User: The target is thiamine kinase from Enterobacteriaceae: MLGDGDIALELAAVWVEDERQRRQLANAYAARARIDARLLWRQIRLWQPWVIMLKAGWFEYRWRQTGEQQFIRLADETWRQLR

The starting antibody Fv, with heavy (HC) and light (LC) chains each numbered sequentially, is: VH: QVQLQESGPGLVKPSETLSLTCTVSGGSINNADDSWGWIRQPPGKGLEWIGSIYSNGAAVYNPSLKSRVTISVDTSKNQFSLKMNSMTAADTAVYYCARLGFVVVLGSRLTLSILVDYWGQGTLVTVSS VL: QSALTQPPSVSGAPGQRVAISCTGSSADIEGGDSVHWYQQLPRTAPKLLIYGNNKRPSGVPDRFSGSQSGTSASLVITGLQPEDEADYFCQSHPLKDNIHVFGTGTKVTVL

In silico complex, binder last:
């Protein structure tokens, strides 16, 4: 990510209790900004595979730092979410 | 809405083993993204992370407690548990079960972090003869 | 296990500003993930207040803000309210040890 925030990425990254809350936040933003809520939500969903890849990379990084086999197993399971 | 509930005895004799169970409702423990942890708080004191476990059984422990702690998960019951051996008076504390999750942090650069996003209500465990 | 250092207590009158420091080693703060903050109201479990140094979850009032610089992080409450009286804890995740380290806790008293 370079520079300023892409609003779709910011909304994809924000912590939420569940995905319904993320959709509610996206709808509220779209209403205030007078933009297409369905298009915004689609853009948010396009970022989600990237978040999964970052998590898998994080587990791989921990494995490199510690040598602990549980982290490479967690990375593999996280990669499977992309399938 | 995920909810966590601790269960187990509130009194443990010195040198004996503490056994606690956390029951998860409103969501599935069988989720590759989250880990499930135990955190304790001695009365009037701060918080100490004990350890965490993923649904596949991968566990990470606080190095200062690792020799006497075992955390396990039972995905079929939507539960995870804590066993802590050789309890002493210093182990008297409120014990919380918790969910730990990933967040993406947007700042000067993109990073990941792990936080505690849900806490159980806590159960007081007293170690006394 | 090391803990992050926080002042034991801070106090302020309603409407005032209070700040809570959270200080650790370079390994604990600069070498770890972002700093997160938790609010523990009396006789309750902690709850997430600030994540990623300065991000507010939905429902957290904007009078709460956070920052991190060097080996220190800070939580600031502006416009202090009676309901803000609670214990506040910081937390980091040092990369080297792959552990979660909490601060010693700060009691905020509203006068």
């Amino acid at each position: 990510m370079l520079g300023d925030g892409d609003i779709a990425l910011e909304l994809a990254a924000v912590w939420v209790e569940d995905e319904r809350q993320r959709r509610q936040l996206a709808n509220a933003y779209a209403a205030r900004a007078r933009i297409d809520a369905r298009l915004l939500w689609r853009q948010i969903r396009l970022w989600q595979p990237w978040v999964i890849m970052l998590k898998a990379g994080w587990f791989e990084y921990r494995w490199r730092q510690t040598g602990e086999q549980q982290f490479i197993r967690l990375a593999d399971e996280t990669w499977r979410q992309l399938r | 809405q995920v909810q966590l509930q601790e269960s187990g005895p509130g009194l443990v004799k010195p040198s004996e083993t503490l056994s606690l169970t956390c029951t998860v409702s409103g969501g599935s423990i069988n989720n590759a993204d989250d880990s499930w942890g135990w955190i304790r708080q001695p009365p009037g004191k701060g918080l100490e992370w004990i350890g965490s476990i993923y649904s596949n059984g991968a566990a990470v422990y606080n190095p200062s407690l690792k020799s006497r702690v075992t955390i396990s998960v039972d995905t079929s019951k939507n539960q995870f548990s804590l066993k802590m051996n050789s309890m002493t008076a210093a182990d008297t504390a409120v014990y919380y079960c918790a969910r730990l999750g990933f967040v993406v942090v947007l700042g000067s650069r993109l990073t990941l972090s792990i936080l505690v996003d849900y806490w159980g209500q806590g159960t007081l465990v007293t170690v006394s003869s | 296990q090391s803990a992050l250092t926080q002042p034991p207590s801070v106090s302020g009158a309603p409407g005032q500003r209070v700040a809570i420091s959270c200080t650790g080693s370079s390994a604990d703060i600069e070498g770890g993930d972002s700093v997160h903050w938790y609010q523990q109201l009396p006789r309750t479990a902690p709850k997430l207040l600030i994540y990623g140094n300065n991000k507010r979850p939905s429902g957290v009032p904007d009078r709460f803000s956070g920052s991190q610089s060097g080996t220190s992080a800070s939580l600031v409450i502006t416009g202090l309210q009676p309901e803000d009286e609670a214990d506040y804890f910081c937390q980091s995740h040092p990369l080297k040890d792959n552990i979660h380290v909490f601060g010693t806790g700060t009691k905020v008293t509203v006068l």

Advisor: Every structure and binding outcome here is a computed prediction, not a measurement.

User: What does HC Asp33Asn do?

Advisor: HC Asp33, in CDR-H1, forms a salt bridge with target Lys55 and a hydrogen bond to Gln81. The predicted effect is neutral, so the starting design remains the parent. Asparagine keeps only the hydrogen bond, suggesting that the charge is dispensable.

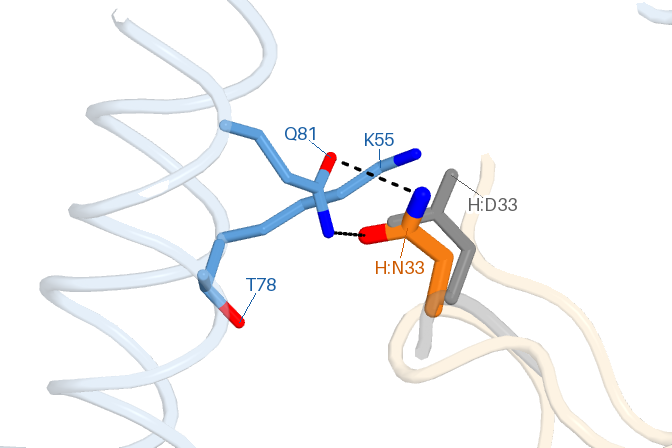
HC Asp33Asn, with the old side chain gray, the new one orange, and target Lys55, Thr78 and Gln81 blue. In every panel, a dashed line is a polar contact in that particular model; some don't hold up in repeat predictions, and the text doesn't count them.

User: And HC Asn56Tyr?

Advisor: This CDR-H2 asparagine rests against target Glu77 and hydrogen-bonds to it. The modelled interface deteriorates. The variant cannot be placed reliably; perhaps the ring is too bulky here.

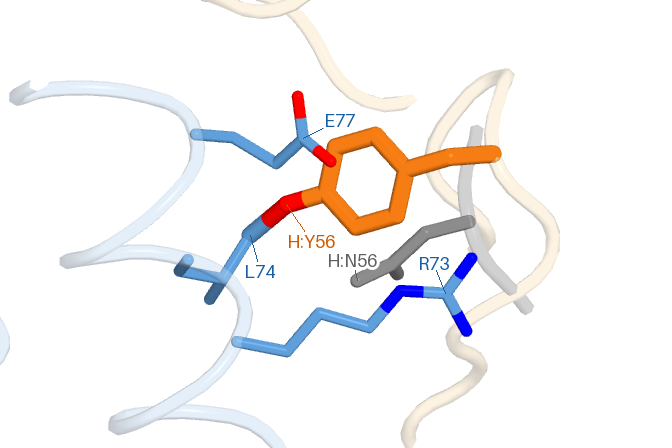
HC Asn56Tyr beside target Arg73, Leu74 and Glu77.

User: What about HC Val104Phe/Leu106Trp/Leu112Asp/Leu115Gln?

Advisor: In CDR-H3, HC Val104 touches target Ala13, and HC Leu106 touches target Leu9, Glu10 and Ala13. HC Leu112 lies against target Leu54 and Trp58, while HC Leu115 grazes target Trp15. The predicted effect is strongly negative, and no dependable pose emerges. Added bulk and polarity may spoil a largely hydrophobic fit.

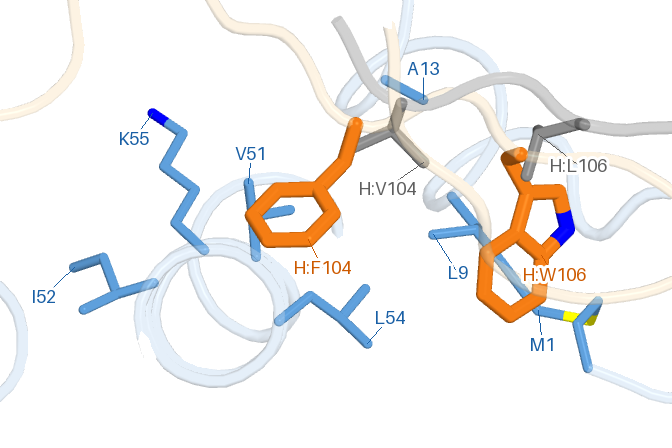
HC Val104Phe/Leu106Trp overlaid on the parent's pose, near target Leu9, Ala13 and Leu54.

User: How does HC Leu112Tyr fare alone?

Advisor: It replaces the leucine against target Leu54 and Trp58, and is inferior by the score. Its placement is uncertain, but a larger ring with a hydroxyl may fit this patch poorly.

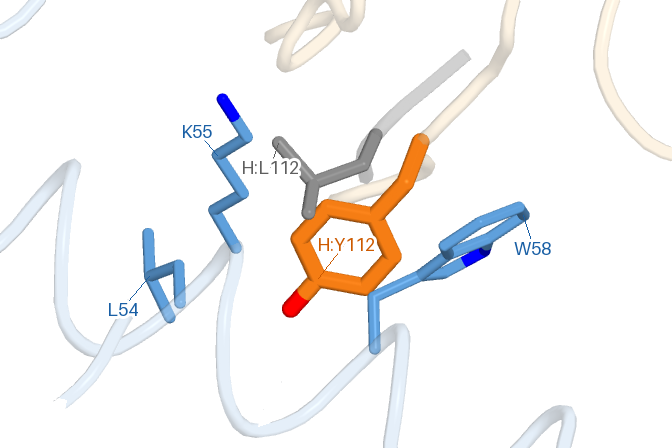
HC Leu112Tyr with target Leu54, Lys55 and Trp58.

User: What of HC Tyr54Ile/Ala58Gln/Leu112Met with LC Pro94Tyr?

Advisor: HC Tyr54 contacts target Phe59 and Leu74, HC Ala58 target Gln70 and Leu74, and HC Leu112 the patch just described. LC Pro94 skims target Arg62. The predicted effect is negative. Methionine keeps leucine's contacts and glutamine hydrogen-bonds to target Gln70, but isoleucine misses target Phe59 and the new tyrosine finds no steady partner. LC His93 also loses target Trp58 and Arg62, so the losses may outweigh the gains.

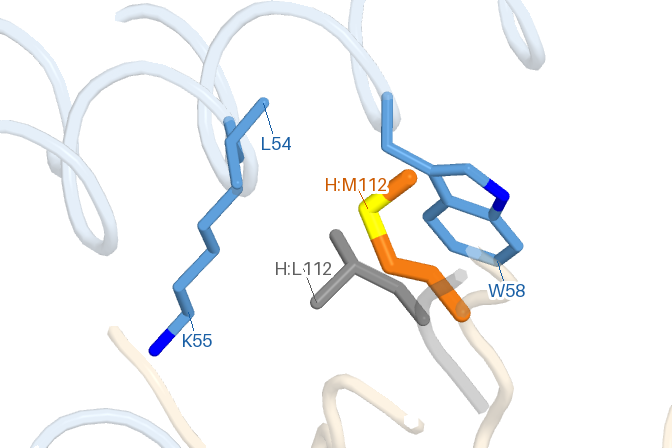
HC Leu112Met with target Leu54, Lys55 and Trp58.

User: And HC Asp33Thr/Asp117Leu with LC Tyr51Phe/Leu95Tyr?

Advisor: HC Asp33 engages target Lys55 and Gln81, HC Asp117 and LC Tyr51 both touch and hydrogen-bond to target Trp15, and LC Leu95 meets target Tyr61 and Arg62. The variant is about level by the score, and the parent stays. The pose shifts: threonine touches target Lys55 and Phe59, while the other new residues make little contact. HC Asn31 picks up target Trp15, possibly compensating.

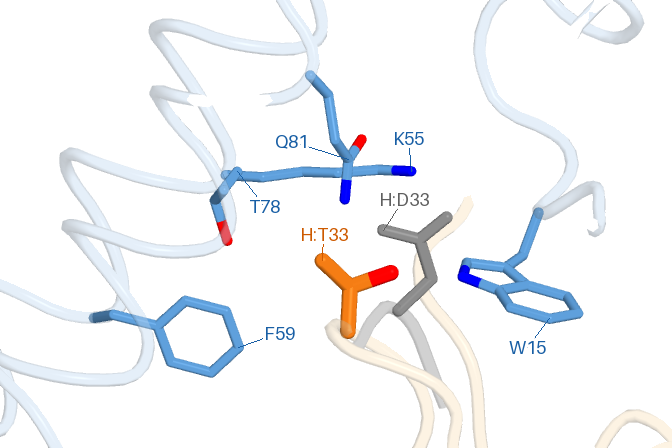
HC Asp33Thr near target Trp15, Lys55 and Phe59, with the parent overlaid on the new pose.

User: What about HC Asp33Leu/Asn56Leu/Asp117Asn with LC Tyr51Arg?

Advisor: The original residues hydrogen-bond to target Gln81, Glu77 and Trp15, and HC Asp33 pairs with target Lys55. The modelled interface deteriorates sharply, leaving no trustworthy pose. Disturbing so many polar contacts together may be too costly.

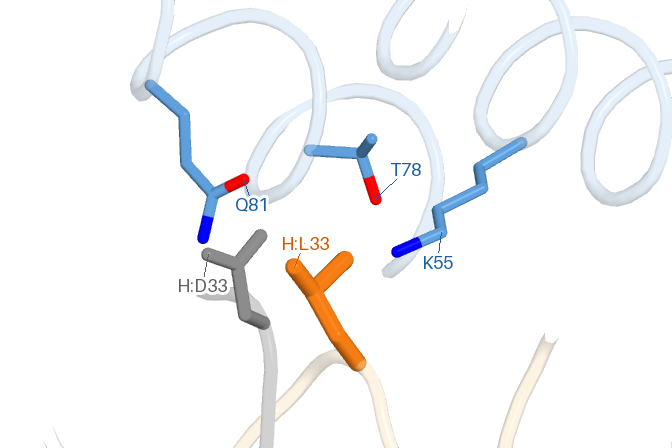
HC Asp33Leu with target Lys55, Thr78 and Gln81.

User: What does HC Ala32Ile do?

Advisor: This CDR-H1 alanine only brushes target Glu77 and Gln81. The predicted effect is positive, and the variant becomes the parent. Isoleucine reaches Leu74, Glu77 and Thr78 along a target helix, probably covering surface that a methyl group leaves open. CDR-H2 also gains contacts with target Gln70 and Phe71, although some with target Trp15 and Arg62 disappear elsewhere.

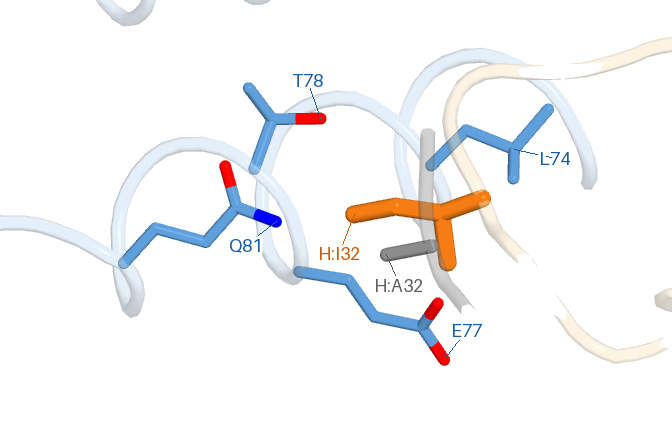
HC Ala32Ile with target Leu74, Glu77, Thr78 and Gln81.

User: And LC Asp97Gln?

Advisor: The aspartate, in CDR-L3, hardly reaches target Gln65. This variant is inferior by the score. Glutamine makes no lasting contact, and HC Val60 loses target Phe71; the local contacts do not explain why.

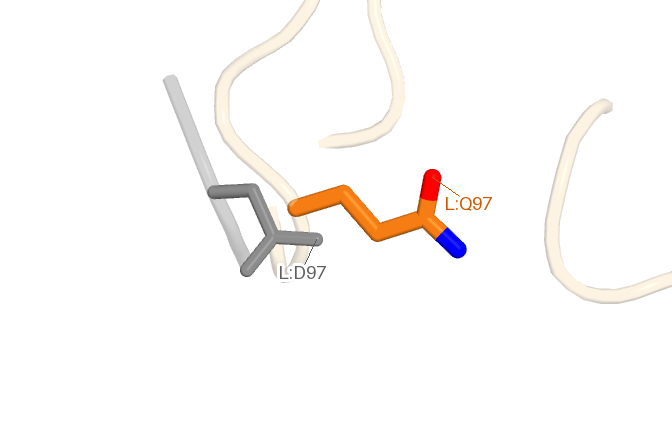
LC Asp97Gln, with no target residue close enough to draw.

User: How about HC Asp33Asn/Asp34Phe/Arg109Gly with LC Asp97Leu?

Advisor: HC Asp33 pairs with target Lys55, HC Asp34 and HC Arg109 have no steady target partners, and LC Asp97 grazes target Gln65. The modelled interface improves, and all four edits pass into the parent.

HC Phe34 lies against the target loop of Trp15, Val16 and Glu17, while HC Asn33 and HC Asn31 hydrogen-bond to its backbone. HC Arg99 gains a salt bridge with target Glu17. The new glycine and leucine make no stable contact. Swapping two negative charges for an amide and a ring plausibly suits this acidic, partly hydrophobic loop, though no single edit can be credited.

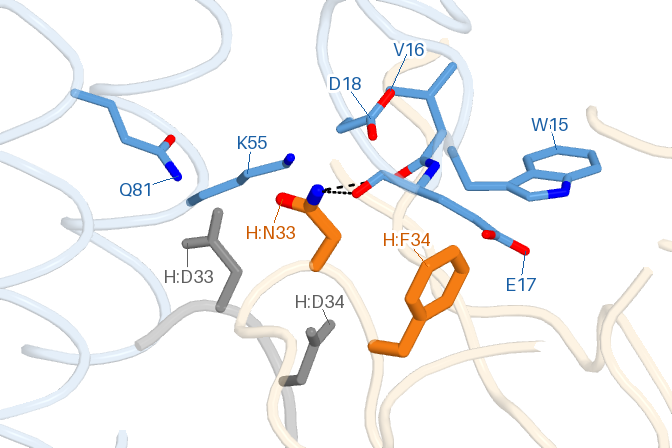
HC Asp33Asn/Asp34Phe with target Trp15, Val16, Glu17 and Lys55.

User: What happens with HC Asp117Ala?

Advisor: This CDR-H3 aspartate touches target Trp15 and hydrogen-bonds to it. The predicted effect is negative. Alanine does neither, and CDR-H1 loses contacts with target Val16 and Glu17, despite gains elsewhere. The aspartate may help hold that loop against the antibody.

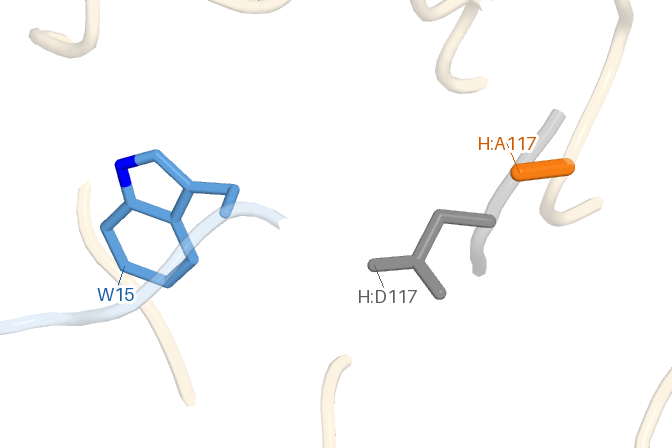
HC Asp117Ala beside target Trp15.

User: And HC Phe34Val/Asn56His/Phe102Pro with LC Tyr51Trp?

Advisor: HC Phe34 and LC Tyr51 meet the target's Trp15 loop, HC Asn56 now contacts target Gln70 and Leu74, and HC Phe102 sits against target Lys55, Trp58 and Phe59. By the score, the variant is far inferior. Its pose is unresolved; removing two aromatic rings from the interface is a plausible cause.

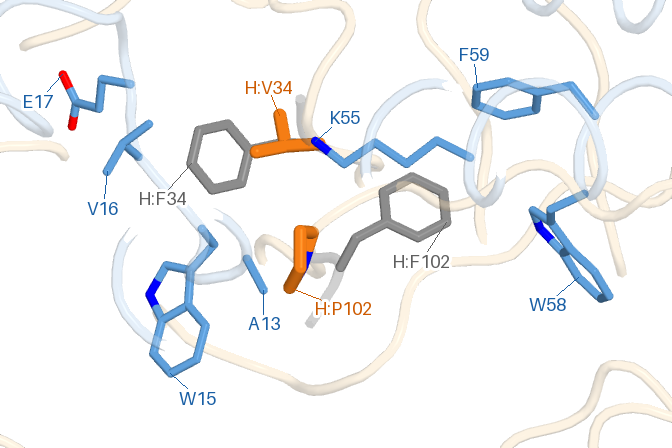
HC Phe34Val/Phe102Pro overlaid on the parent's pose, near target Trp15, Trp58 and Phe59.

User: What about HC Val60Phe?

Advisor: This CDR-H2 valine touches target Phe71. The modelled interface deteriorates greatly. Phenylalanine keeps that partner, but HC Ile32 trades target Thr78 for Gln81, and some packing on target Gln70 and Lys55 is lost. The ring may nudge the antibody aside, although these modest changes hardly explain so large a drop.

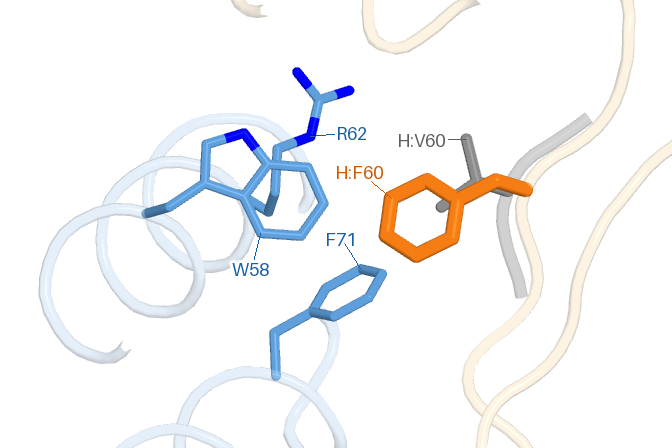
HC Val60Phe with target Trp58, Arg62 and Phe71.

User: How does HC Leu106Arg fare?

Advisor: In this parent, the leucine touches target Leu9. The predicted effect is neutral, and the edit is not kept. Arginine retains that contact, reaches target Trp47 and forms a salt bridge with target Asp6. The cost of stripping water from the charges may cancel the gain.

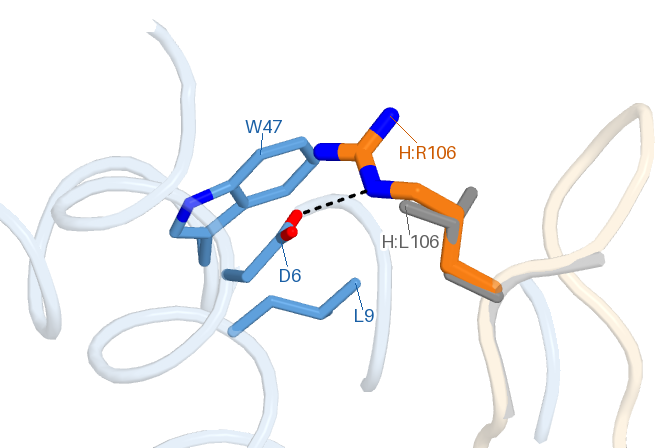
HC Leu106Arg with target Asp6, Leu9 and Trp47.

User: And HC Tyr54Asn/Val103Phe/Leu112Val/Asp117Glu?

Advisor: HC Tyr54 contacts target Phe59 and Leu74, HC Leu112 contacts target Lys55 and Trp58, and both HC Val103 and HC Asp117 meet target Trp15. The predicted effect is strongly negative. No reliable pose remains, perhaps because side chains change size at several patches at once.

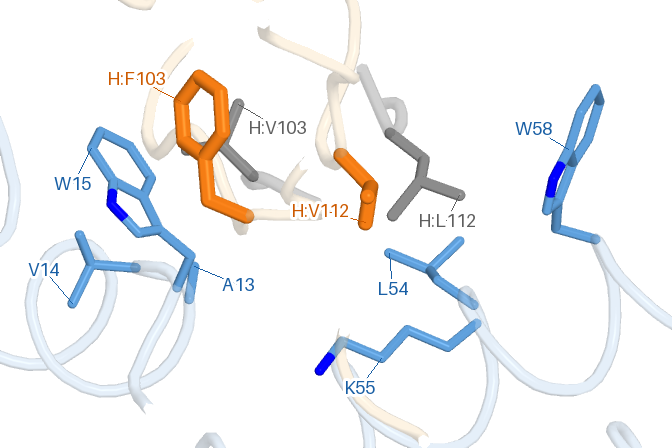
HC Val103Phe/Leu112Val overlaid on the parent's pose, near target Trp15, Lys55 and Trp58.

User: What of HC Asn56Tyr/Val104Phe with LC Arg56Met/Lys96Ile?

Advisor: HC Asn56 meets target Gln70 and Leu74, and HC Val104 nestles among target Ala13, Val51 and Leu54. LC Arg56 has no steady target contact, while LC Lys96 brushes target Tyr61 and Gln65. The variant is much inferior by the score. It adopts a different pose, with tyrosine on target Gln70 and Arg73, phenylalanine on target Lys55, Trp58 and Phe59, and little contact from either LC edit. The larger rings may not fit the original sites.

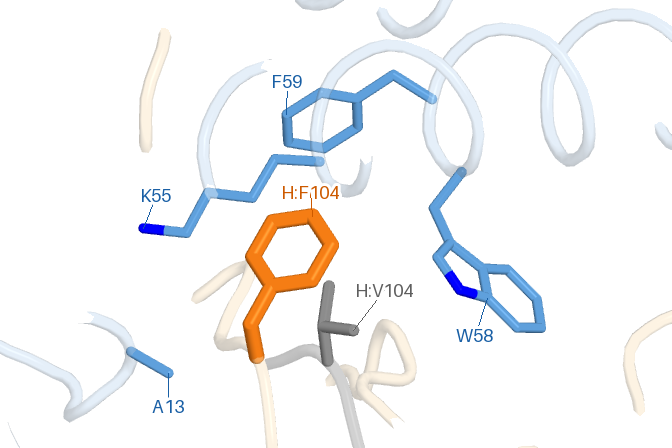
HC Val104Phe near target Ala13, Lys55, Trp58 and Phe59, with the parent overlaid on the new pose.

User: Which design is best overall?

Advisor: The one carrying HC Ala32Ile/Asp33Asn/Asp34Phe/Arg109Gly and LC Asp97Leu. It is far superior to the start by the score, with a confidently predicted interface. Its sequence is: VH: QVQLQESGPGLVKPSETLSLTCTVSGGSINNINFSWGWIRQPPGKGLEWIGSIYSNGAAVYNPSLKSRVTISVDTSKNQFSLKMNSMTAADTAVYYCARLGFVVVLGSGLTLSILVDYWGQGTLVTVSS VL: QSALTQPPSVSGAPGQRVAISCTGSSADIEGGDSVHWYQQLPRTAPKLLIYGNNKRPSGVPDRFSGSQSGTSASLVITGLQPEDEADYFCQSHPLKLNIHVFGTGTKVTVL

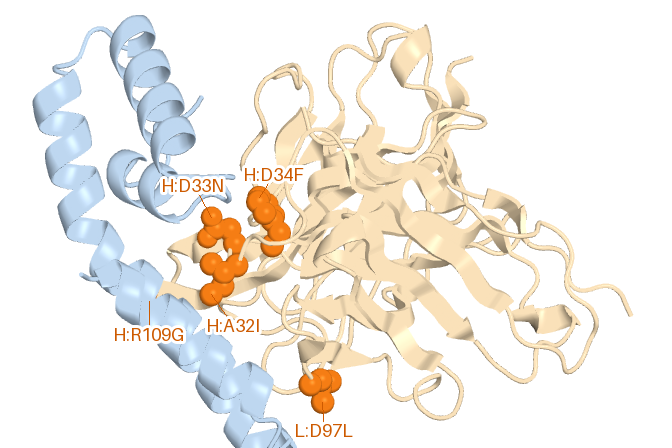
The whole final complex, with the target pale blue, the binder pale orange and side chains that differ from the start as orange spheres.

User: What does this target want from a binder?

Advisor: The predictions favor hydrophobic cover on the target's helices: aliphatic HC Ile32 on target Leu74 and Thr78, aromatic HC Tyr54 and HC Phe102 around target Phe59, and HC Leu112 against target Trp58. At the target loop from Trp15 to Glu17, they favor an aromatic ring at HC position 34 together with a neutral amide at HC position 33, supported by a hydrogen bond from HC Asp117 and a salt bridge from HC Arg99.

They disfavor aromatic replacements at HC positions 56, 60 and 112, and possibly 104, which changes only alongside other positions. Trimming HC Asp117 to alanine is also unfavorable, as are most combinations that replace several established contacts. An extra salt bridge alone need not improve predicted binding; close fit appears to matter more.